Shaping a minibinder against a Leuconostoc ADP-ribose pyrophosphatase

A methionine, set in a strand among valine, leucine and proline side chains, marks this site on ADP-ribose pyrophosphatase from Leuconostoc. Charged and polar residues border the greasy patch, and a helical minibinder of 94 residues lays its third helix across it. Every structure and outcome here is computed, with binding judged from predicted interfaces and never measured.

The target sequence is: MVAYRETVTSSKIIYEGPIFSVETQDVDLYNGKKAKRDIVRHVPAIGVLAFVDDEHIILEKQWRATIGDFILEIPAGKLDQRDFDEPHHAVERELNEELRMAAGSIEKALGFVETVGFSDAYMHLYVARNLTPIEQNQQLPRDLGETMDLVTMSFSEVKSLFDSGKLIDQKTVTAFLYWNYLRG

The starting binder, which serves as the first baseline, is: GRKLFDASDPESLRRFAKGVVDLIERVAPEDKERAGRLAKYVRHPDRPPRVAAFSDVLALNSLLDKHGDRLSPEERRRIERYLAALREYARENR

A model of the two together, with the target as the first chain:
């Protein structure tokens, strides 16, 4: 069996918000039948595996409306339009804004579509090492409405959360598994 | 310059961490969870000194960003001196 393309015959934006839009498509299927596809169009983002040392990373605890609870996550930020071609710059900005850190090295690890069944949200995962606190006069403005909480955790502490099913954010699970891959 | 703490002395790092915990609890009692995490470093001497220093930097930067206007001038100067020492430590111990 060969997979078949669908042909988009019409498209309409039915919602447009600050971080995503919803598009509906009418499509023709390979067998002559028609279908509808509902698509979330989302800005791409970066996520950072931010090493204090080889055994410890910085995580954030953030309220997530989608879950109605605090979720433990790697530092992450959405790309603005200036960064689409150079996501590395967004990493530097997010490290400053969220962590007040500069990195001695920033390396691309991998990229993935987070929920490909209906969303095109793309995550660029990076590794940042040799972190150094920045001076007060180098700090970029932070969003005053954010109330994230920053923690440093060891590999074994994060693994314990993973093993018990309490590490539930996909980019953070992916980063942990990538960290495990780097070890060995 | 004169260092505010000695990275080879875990007790020096614990004193700074306790000072940060005490300050957070006084000026921003709604941040009890953050203070509680730093208090763990006071009680867990097996944390590497670099990790403890970075936890303090994270907590102090957050305190300044969220609650800087609640700090007295003396408290602000103390935090700024501590941050300067931590930044110097981080540069020397990459």
């Amino acid at each position: 069996m060969v997979a078949y393309r669908e042909t988009v015959t019409s498209s309409k934006i039915i919602y447009e918000g600050p971080i995503f839009s919803v598009e509906t498509q009418d499509v023709d299927l390979y067998n002559g039948k028609k279908a509808k596809r509902d698509i979330v169009r989302h800005v791409p983002a970066i996520g950072v595996l931010a090493f204090v040392d080889d055994e410890h990373i910085i995580l954030e605890k953030q309220w997530r409306a989608t879950i109605g609870d605090f979720i433990l996550e790697i530092p992450a930020g959405k790309l603005d339009q200036r960064d689409f071609d150079e996501p590395h710059h967004a990493v530097e900005r997010e490290l400053n804004e969220e962590l007040r850190m500069a990195a001695g090295s920033i390396e691309k690890a991998l990229g993935f579509v987070e929920t490909v069944g209906f969303s095109d949200a793309y995550m660029h995962l990076y590794v940042a090492r040799n972190l150094t606190p920045i001076e007060q006069n180098q700090q970029l403005p932070r969003d005053l409405g954010e109330t994230m909480d920053l923690v440093t955790m060891s590999f074994s502490e994060v693994k314990s959360l993973f093993d018990s099913g309490k590490l539930i954010d996909q980019k953070t699970v992916t980063a942990f598994l990538y960290w495990n891959y780097l070890r060995g | 310059g004169r260092k505010l703490f000695d990275a080879s002395d875990p007790e020096s790092l614990r004193r700074f961490a306790k000072g940060v915990v005490d300050l957070i609890e006084r000026v921003a009692p709604e941040d009890k969870e953050r203070a509680g995490r730093l208090a763990k470093y006071v009680r867990h001497p097996d944390r590497p000194p670099r990790v403890a220093a970075f936890s303090d930097v994270l907590a102090l930067n957050s305190l300044l960003d969220k609650h800087g206007d609640r700090l007295s001038p003396e408290e602000r100067r103390r935090i700024e001196r501590y941050l300067a020492a931590l930044r110097e430590y981080a540069r020397e111990n990459r």

Round 1 puts arginine in place of both Asp65 and Lys66 in the binder's third helix. Against the target, this variant is predicted to perform far worse than the baseline. Asp65 forms salt bridges with the target's Arg100 and Arg142, while Lys66 only grazes its Thr147 and Met148. The variant has no reliable docking position. Reversing a charge beside target arginines is the likelier cause, although the substitutions are not tested separately.

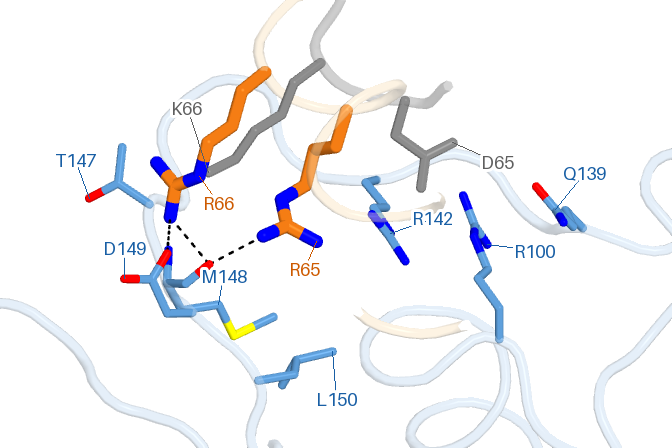
Arginines at binder positions 65 and 66 near target Arg100, Arg142 and Met148, with old side chains gray, new ones orange and target residues blue. Throughout, dashed lines are the polar contacts of just the one model drawn; the text goes by what most predictions agree on, which may be fewer bonds.

Round 2 puts methionine in place of Asn61 and asparagine in place of Lys66. As a result, predicted affinity falls sharply. The binder's Asn61 rests against target Arg100 and hydrogen bonds to target Gln139, a bond that methionine is poorly equipped to make. The complex cannot be modelled with confidence, and either substitution could be responsible.

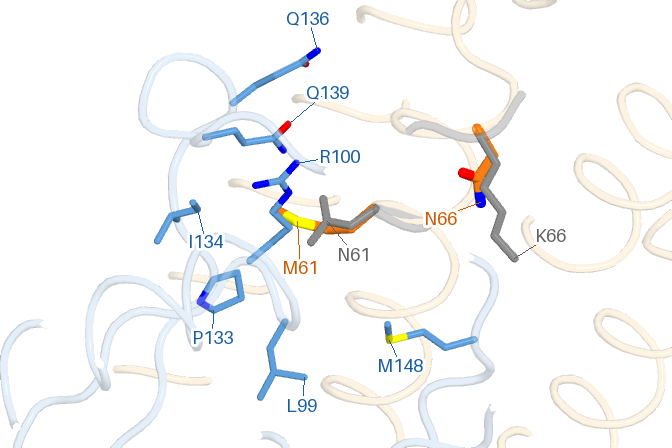
Methionine at binder position 61 and asparagine at 66, with target Arg100, Gln139 and Met148.

Round 3 tries tyrosine in place of Glu33, in the second helix. The prediction is a large regression from the baseline. The binder's Glu33 pairs with target Lys61, though it also lies near the like charge of target Asp149. Tyrosine removes both attraction and repulsion, and no dependable pose emerges. The salt bridge may outweigh the repulsion, or the ring may fit badly.

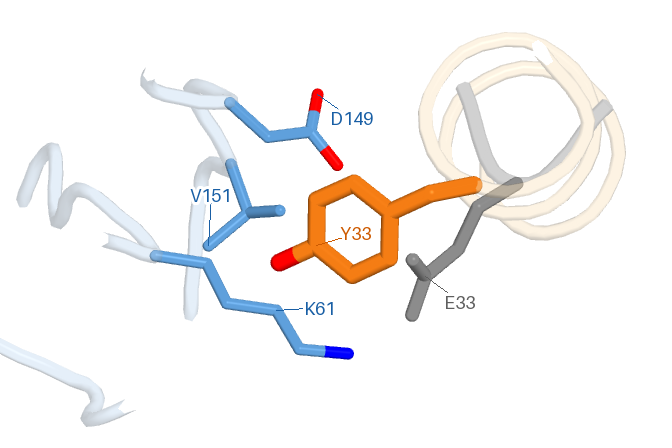
Tyrosine at binder position 33, overlaid on the earlier pose beside target Lys61, Asp149 and Val151.

Round 4 puts isoleucine in place of Val21 and tyrosine in place of Ser62. This variant is predicted to perform far better against the target, and it becomes the baseline. Position 21, in the first helix, makes no lasting target contact with either side chain. Ser62, in the third, makes none either, but the longer tyrosine just reaches target Thr147 and Met148. The gain comes even though binder Arg47 loses its salt bridge to target Glu157 and binder Asn61 its hydrogen bond to target Gln139. This round alone cannot divide the credit.

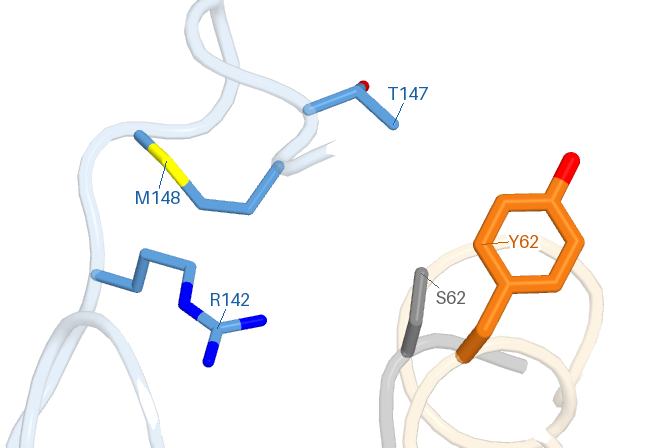
Tyrosine in place of binder Ser62, with target Arg142, Thr147 and Met148.

Round 5 puts methionine in place of Phe54 and tyrosine in place of Asn61. With these substitutions, predicted affinity decreases. The binder's Phe54 sits in the greasy patch, against target Val52, Met101, Leu131 and Pro133; methionine no longer touches Leu131. Tyr61 keeps contact with target Arg100, reaches Pro133 and hydrogen bonds to the backbone of Ile134, while binder Ala90 comes away from Pro133. The new contacts apparently fail to repay the lost packing.

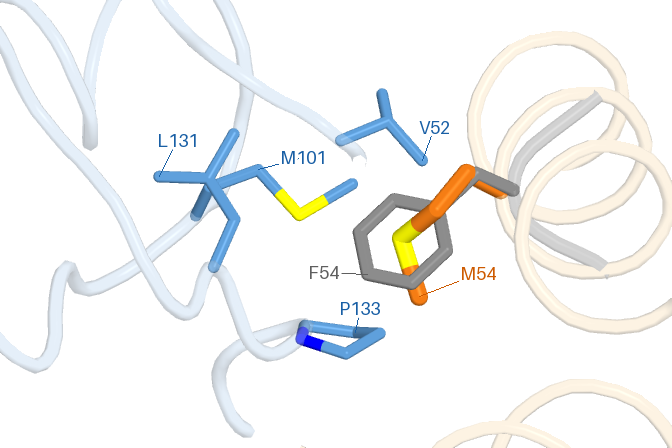
Methionine in place of binder Phe54, with target Val52, Met101, Leu131 and Pro133.

Round 6 puts serine back in place of Tyr62. The modelled outcome is a large step down from the baseline. Serine loses touch with target Thr147 and Met148. Binder Arg47 regains target Glu157 and bonds to the backbone of target Thr152, and binder Leu58 meets target Met101, yet these do not compensate. Because Ile21 is still present, this reversal points to tyrosine as the main source of the gain in round 4. Its ring may cover the edge of the site, though so light a contact hardly explains so large an effect.

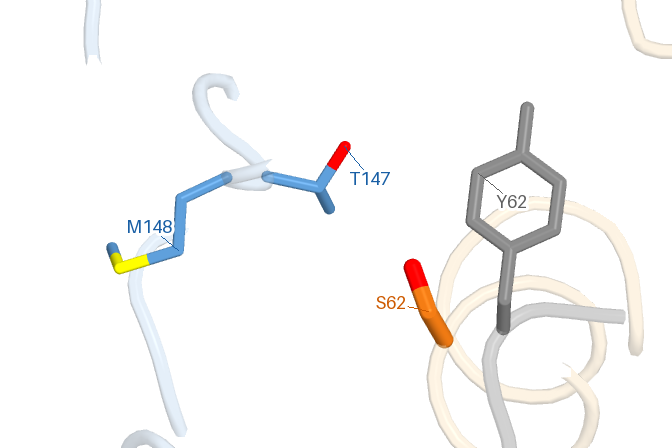
Serine in place of binder Tyr62, with target Thr147 and Met148.

Round 7 puts arginine in place of Val51 and histidine in place of Phe54. Against the target, the variant is expected to fare far worse than the baseline. The binder's Val51 lies against target His56, beside the patch that Phe54 fills. With a long, charged side chain at one position and a smaller, polar ring at the other, the binder finds no convincing placement. Either could disrupt this largely nonpolar packing.

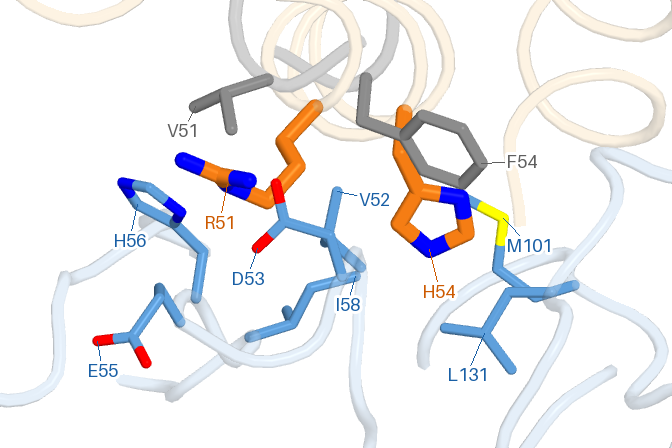
Arginine at binder position 51 and histidine at 54, overlaid on the earlier pose near target Val52, His56, Met101 and Leu131.

Round 8 puts glycine in place of Arg50 and phenylalanine in place of Leu58. As a result, computed affinity drops steeply. The binder's Arg50 lies along target Val52 and hydrogen bonds to the backbones of Val52 and Leu131, while binder Leu58 rests on target Leu150. Glycine gives up the side chain and tends to weaken a helix, and phenylalanine may crowd the neighboring strand. The pose is too uncertain to tell these effects apart.

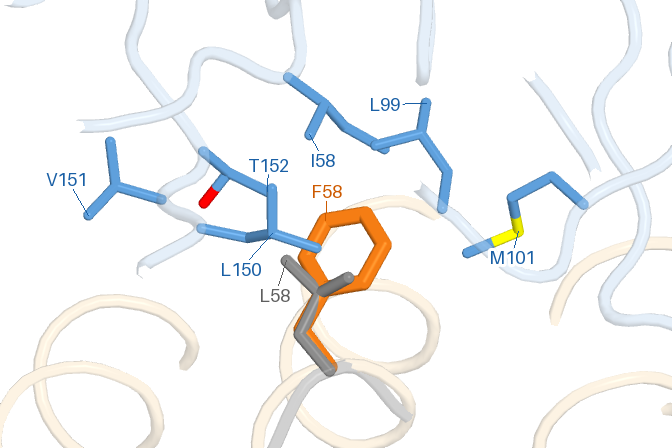
Phenylalanine in place of binder Leu58, overlaid on the earlier pose near target Ile58, Met101 and Leu150.

Round 9 tries tyrosine in place of Arg50 and alanine in place of Ser55. The prediction is a severe regression from the baseline. Tyrosine cannot reproduce arginine's spread of hydrogen bond donors toward the target backbone, and alanine lacks the hydroxyl through which binder Ser55 bonds to target Thr152. No trustworthy complex results, perhaps because both polar anchors go at once.

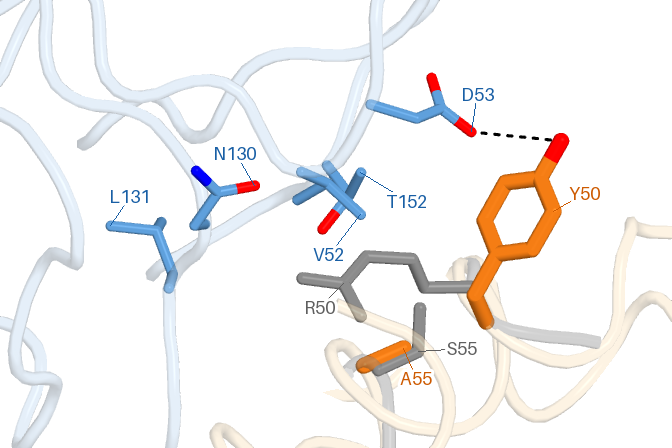
Tyrosine at binder position 50 and alanine at 55, with target Val52, Leu131 and Thr152.

Round 10 puts leucine in place of Phe54. This variant is predicted to perform far worse than the baseline. Like methionine before it, leucine keeps target Val52, Met101 and Pro133 but falls short of Leu131. Here the substitution stands alone, so hydrophobicity by itself appears insufficient. The patch seems to need the breadth of the phenyl ring.

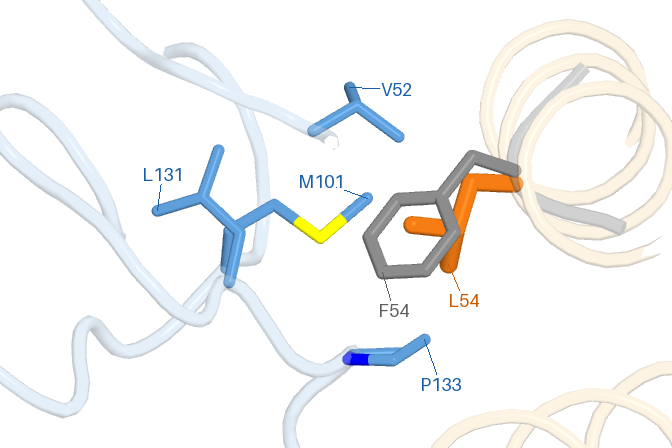
Leucine in place of binder Phe54, with target Val52, Met101, Leu131 and Pro133.

Round 11 puts lysine in place of Asn61. As a result, predicted affinity decreases greatly. The binder's Asn61 lies against target Arg100, so lysine would bring like charges together, and the variant docks without confidence. Repulsion is plausible, but length may matter too, since the variants with methionine or tyrosine here also lose ground, albeit alongside other substitutions.

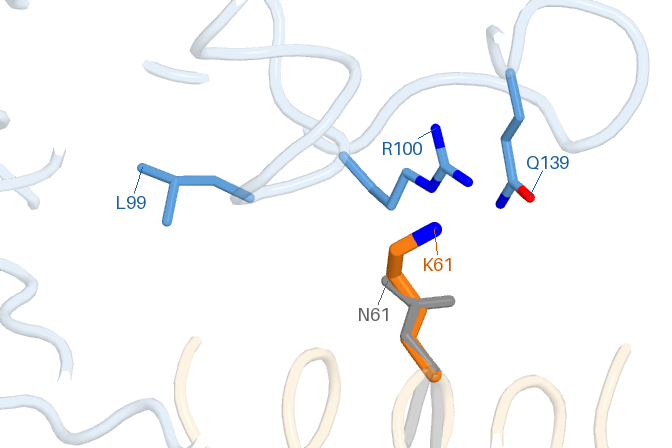
Lysine in place of binder Asn61, overlaid on the earlier pose beside target Leu99, Arg100 and Gln139.

Round 12 tries methionine in place of Arg50. The computed result is a major setback relative to the baseline. Methionine merely brushes target Val52 and makes no hydrogen bond to the backbone of Val52 or Leu131. Binder Phe54 also slips off target Pro133. A long side chain is evidently not enough: arginine's guanidinium group probably fastens this end of the helix, which also fits the glycine and tyrosine variants.

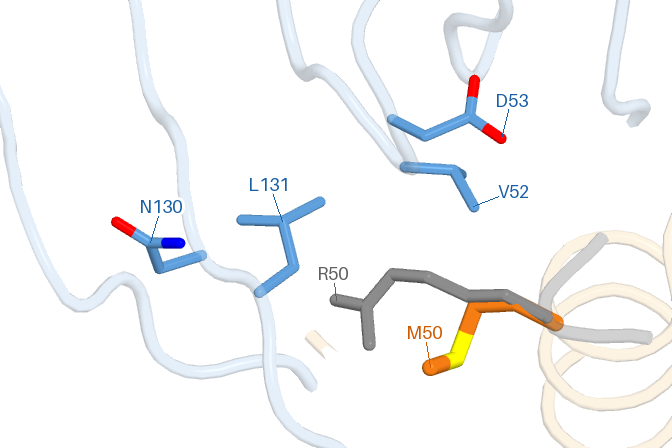
Methionine in place of binder Arg50, with target Val52, Asp53, Asn130 and Leu131.

Round 13 puts glutamate in place of Arg34 and alanine in place of Leu83. Against the target, this variant is predicted to do far worse than the baseline. The binder's Arg34, in the second helix, lightly touches target Met148 and Asp149, and its Leu83, in the fourth, skims target Gln136. The variant's placement is unresolved. Glutamate may repel Asp149, or the small alanine may loosen the binder's own packing.

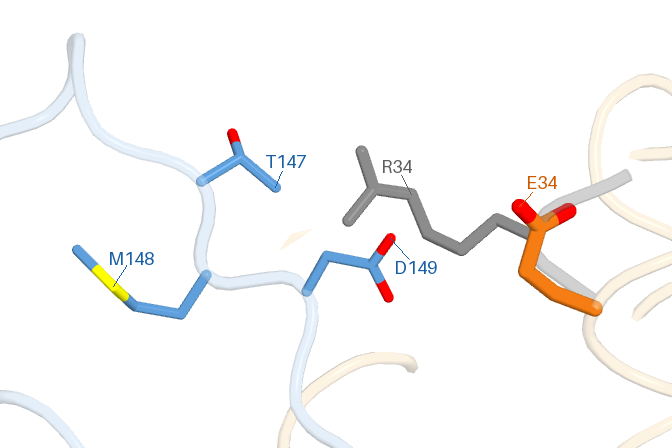
Glutamate in place of binder Arg34, overlaid on the earlier pose near target Thr147, Met148 and Asp149.

Round 14 puts methionine in place of Gly1 and histidine in place of Asp56. As a result, predicted affinity increases, and both substitutions enter the baseline. Neither position, at the binder's amino terminus or in its third helix, touches the target steadily before or after. Elsewhere, binder Leu58 gains contact with target Val151, and binder Lys66 with target Thr147. The helix may settle differently, but the contacts do not reveal how, or which substitution acts.

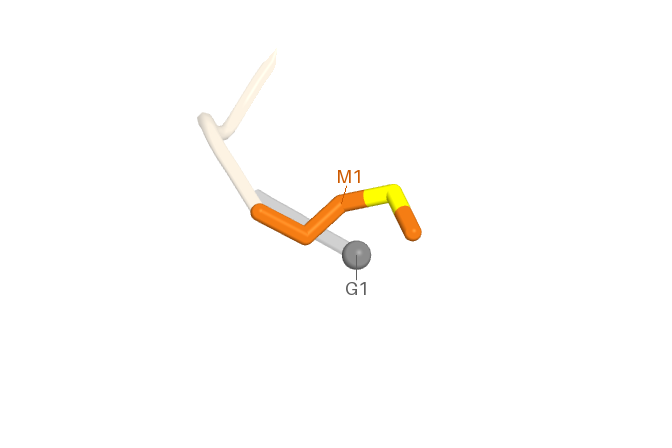
Methionine in place of binder Gly1, with no target residue near enough to draw.

Round 15 tries aspartate in place of Ser55. The prediction is an improvement on the baseline, and the substitution is kept. Aspartate preserves the hydrogen bond to target Thr152, and its carboxylate may be a stronger acceptor than serine's hydroxyl. Binder Arg94 now rests on target Asn130. Meanwhile, binder Arg37 loses its salt bridge to target Asp149, binder Tyr41 its bond to Thr152, and binder Asn61 its contact with Arg100, so the contacts alone do not account for the gain.

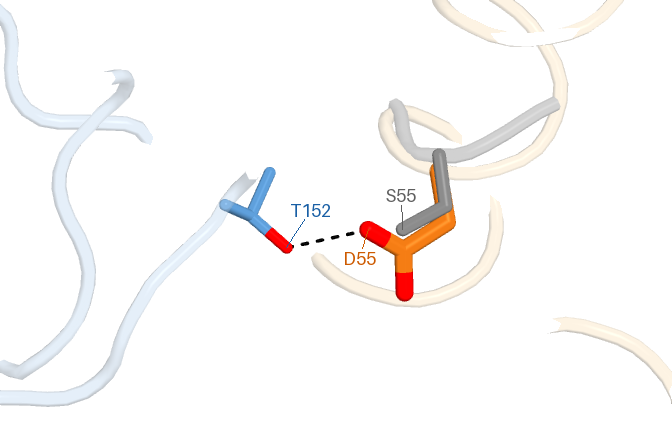
Aspartate in place of binder Ser55, with target Thr152.

The best design overall carries Met1, Ile21, Asp55, His56 and Tyr62. It has a confidently modelled interface and is predicted to bind far better than the starting binder.

Its sequence is: MRKLFDASDPESLRRFAKGVIDLIERVAPEDKERAGRLAKYVRHPDRPPRVAAFDHVLALNYLLDKHGDRLSPEERRRIERYLAALREYARENR

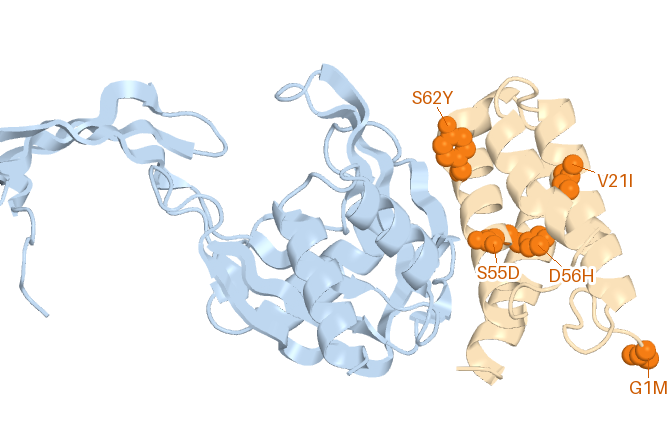
The final complex, with the target pale blue, the binder pale orange and side chains that differ from the start as orange spheres.

For this target, the predictions favor an interface carried by the binder's third helix. Position 54 calls for phenylalanine, spanning target Val52, Met101 and Leu131. Position 50 calls for arginine, bonding to the target backbone beside that patch. Tyrosine at 62 reaches target Thr147, and aspartate at 55 accepts a hydrogen bond from target Thr152. Less certainly, since they change only in pairs, Val51 and Leu58 suit the packing against target His56 and Leu150, while Asp65 and Arg34 complement target Arg142 and Asp149.

The predictions disfavor leucine or methionine at 54, loss of the guanidinium group at 50, serine at 62 and tyrosine in place of Glu33. They also argue against positive charge at 61 and, more tentatively, against reversing the charge at 65 or 34.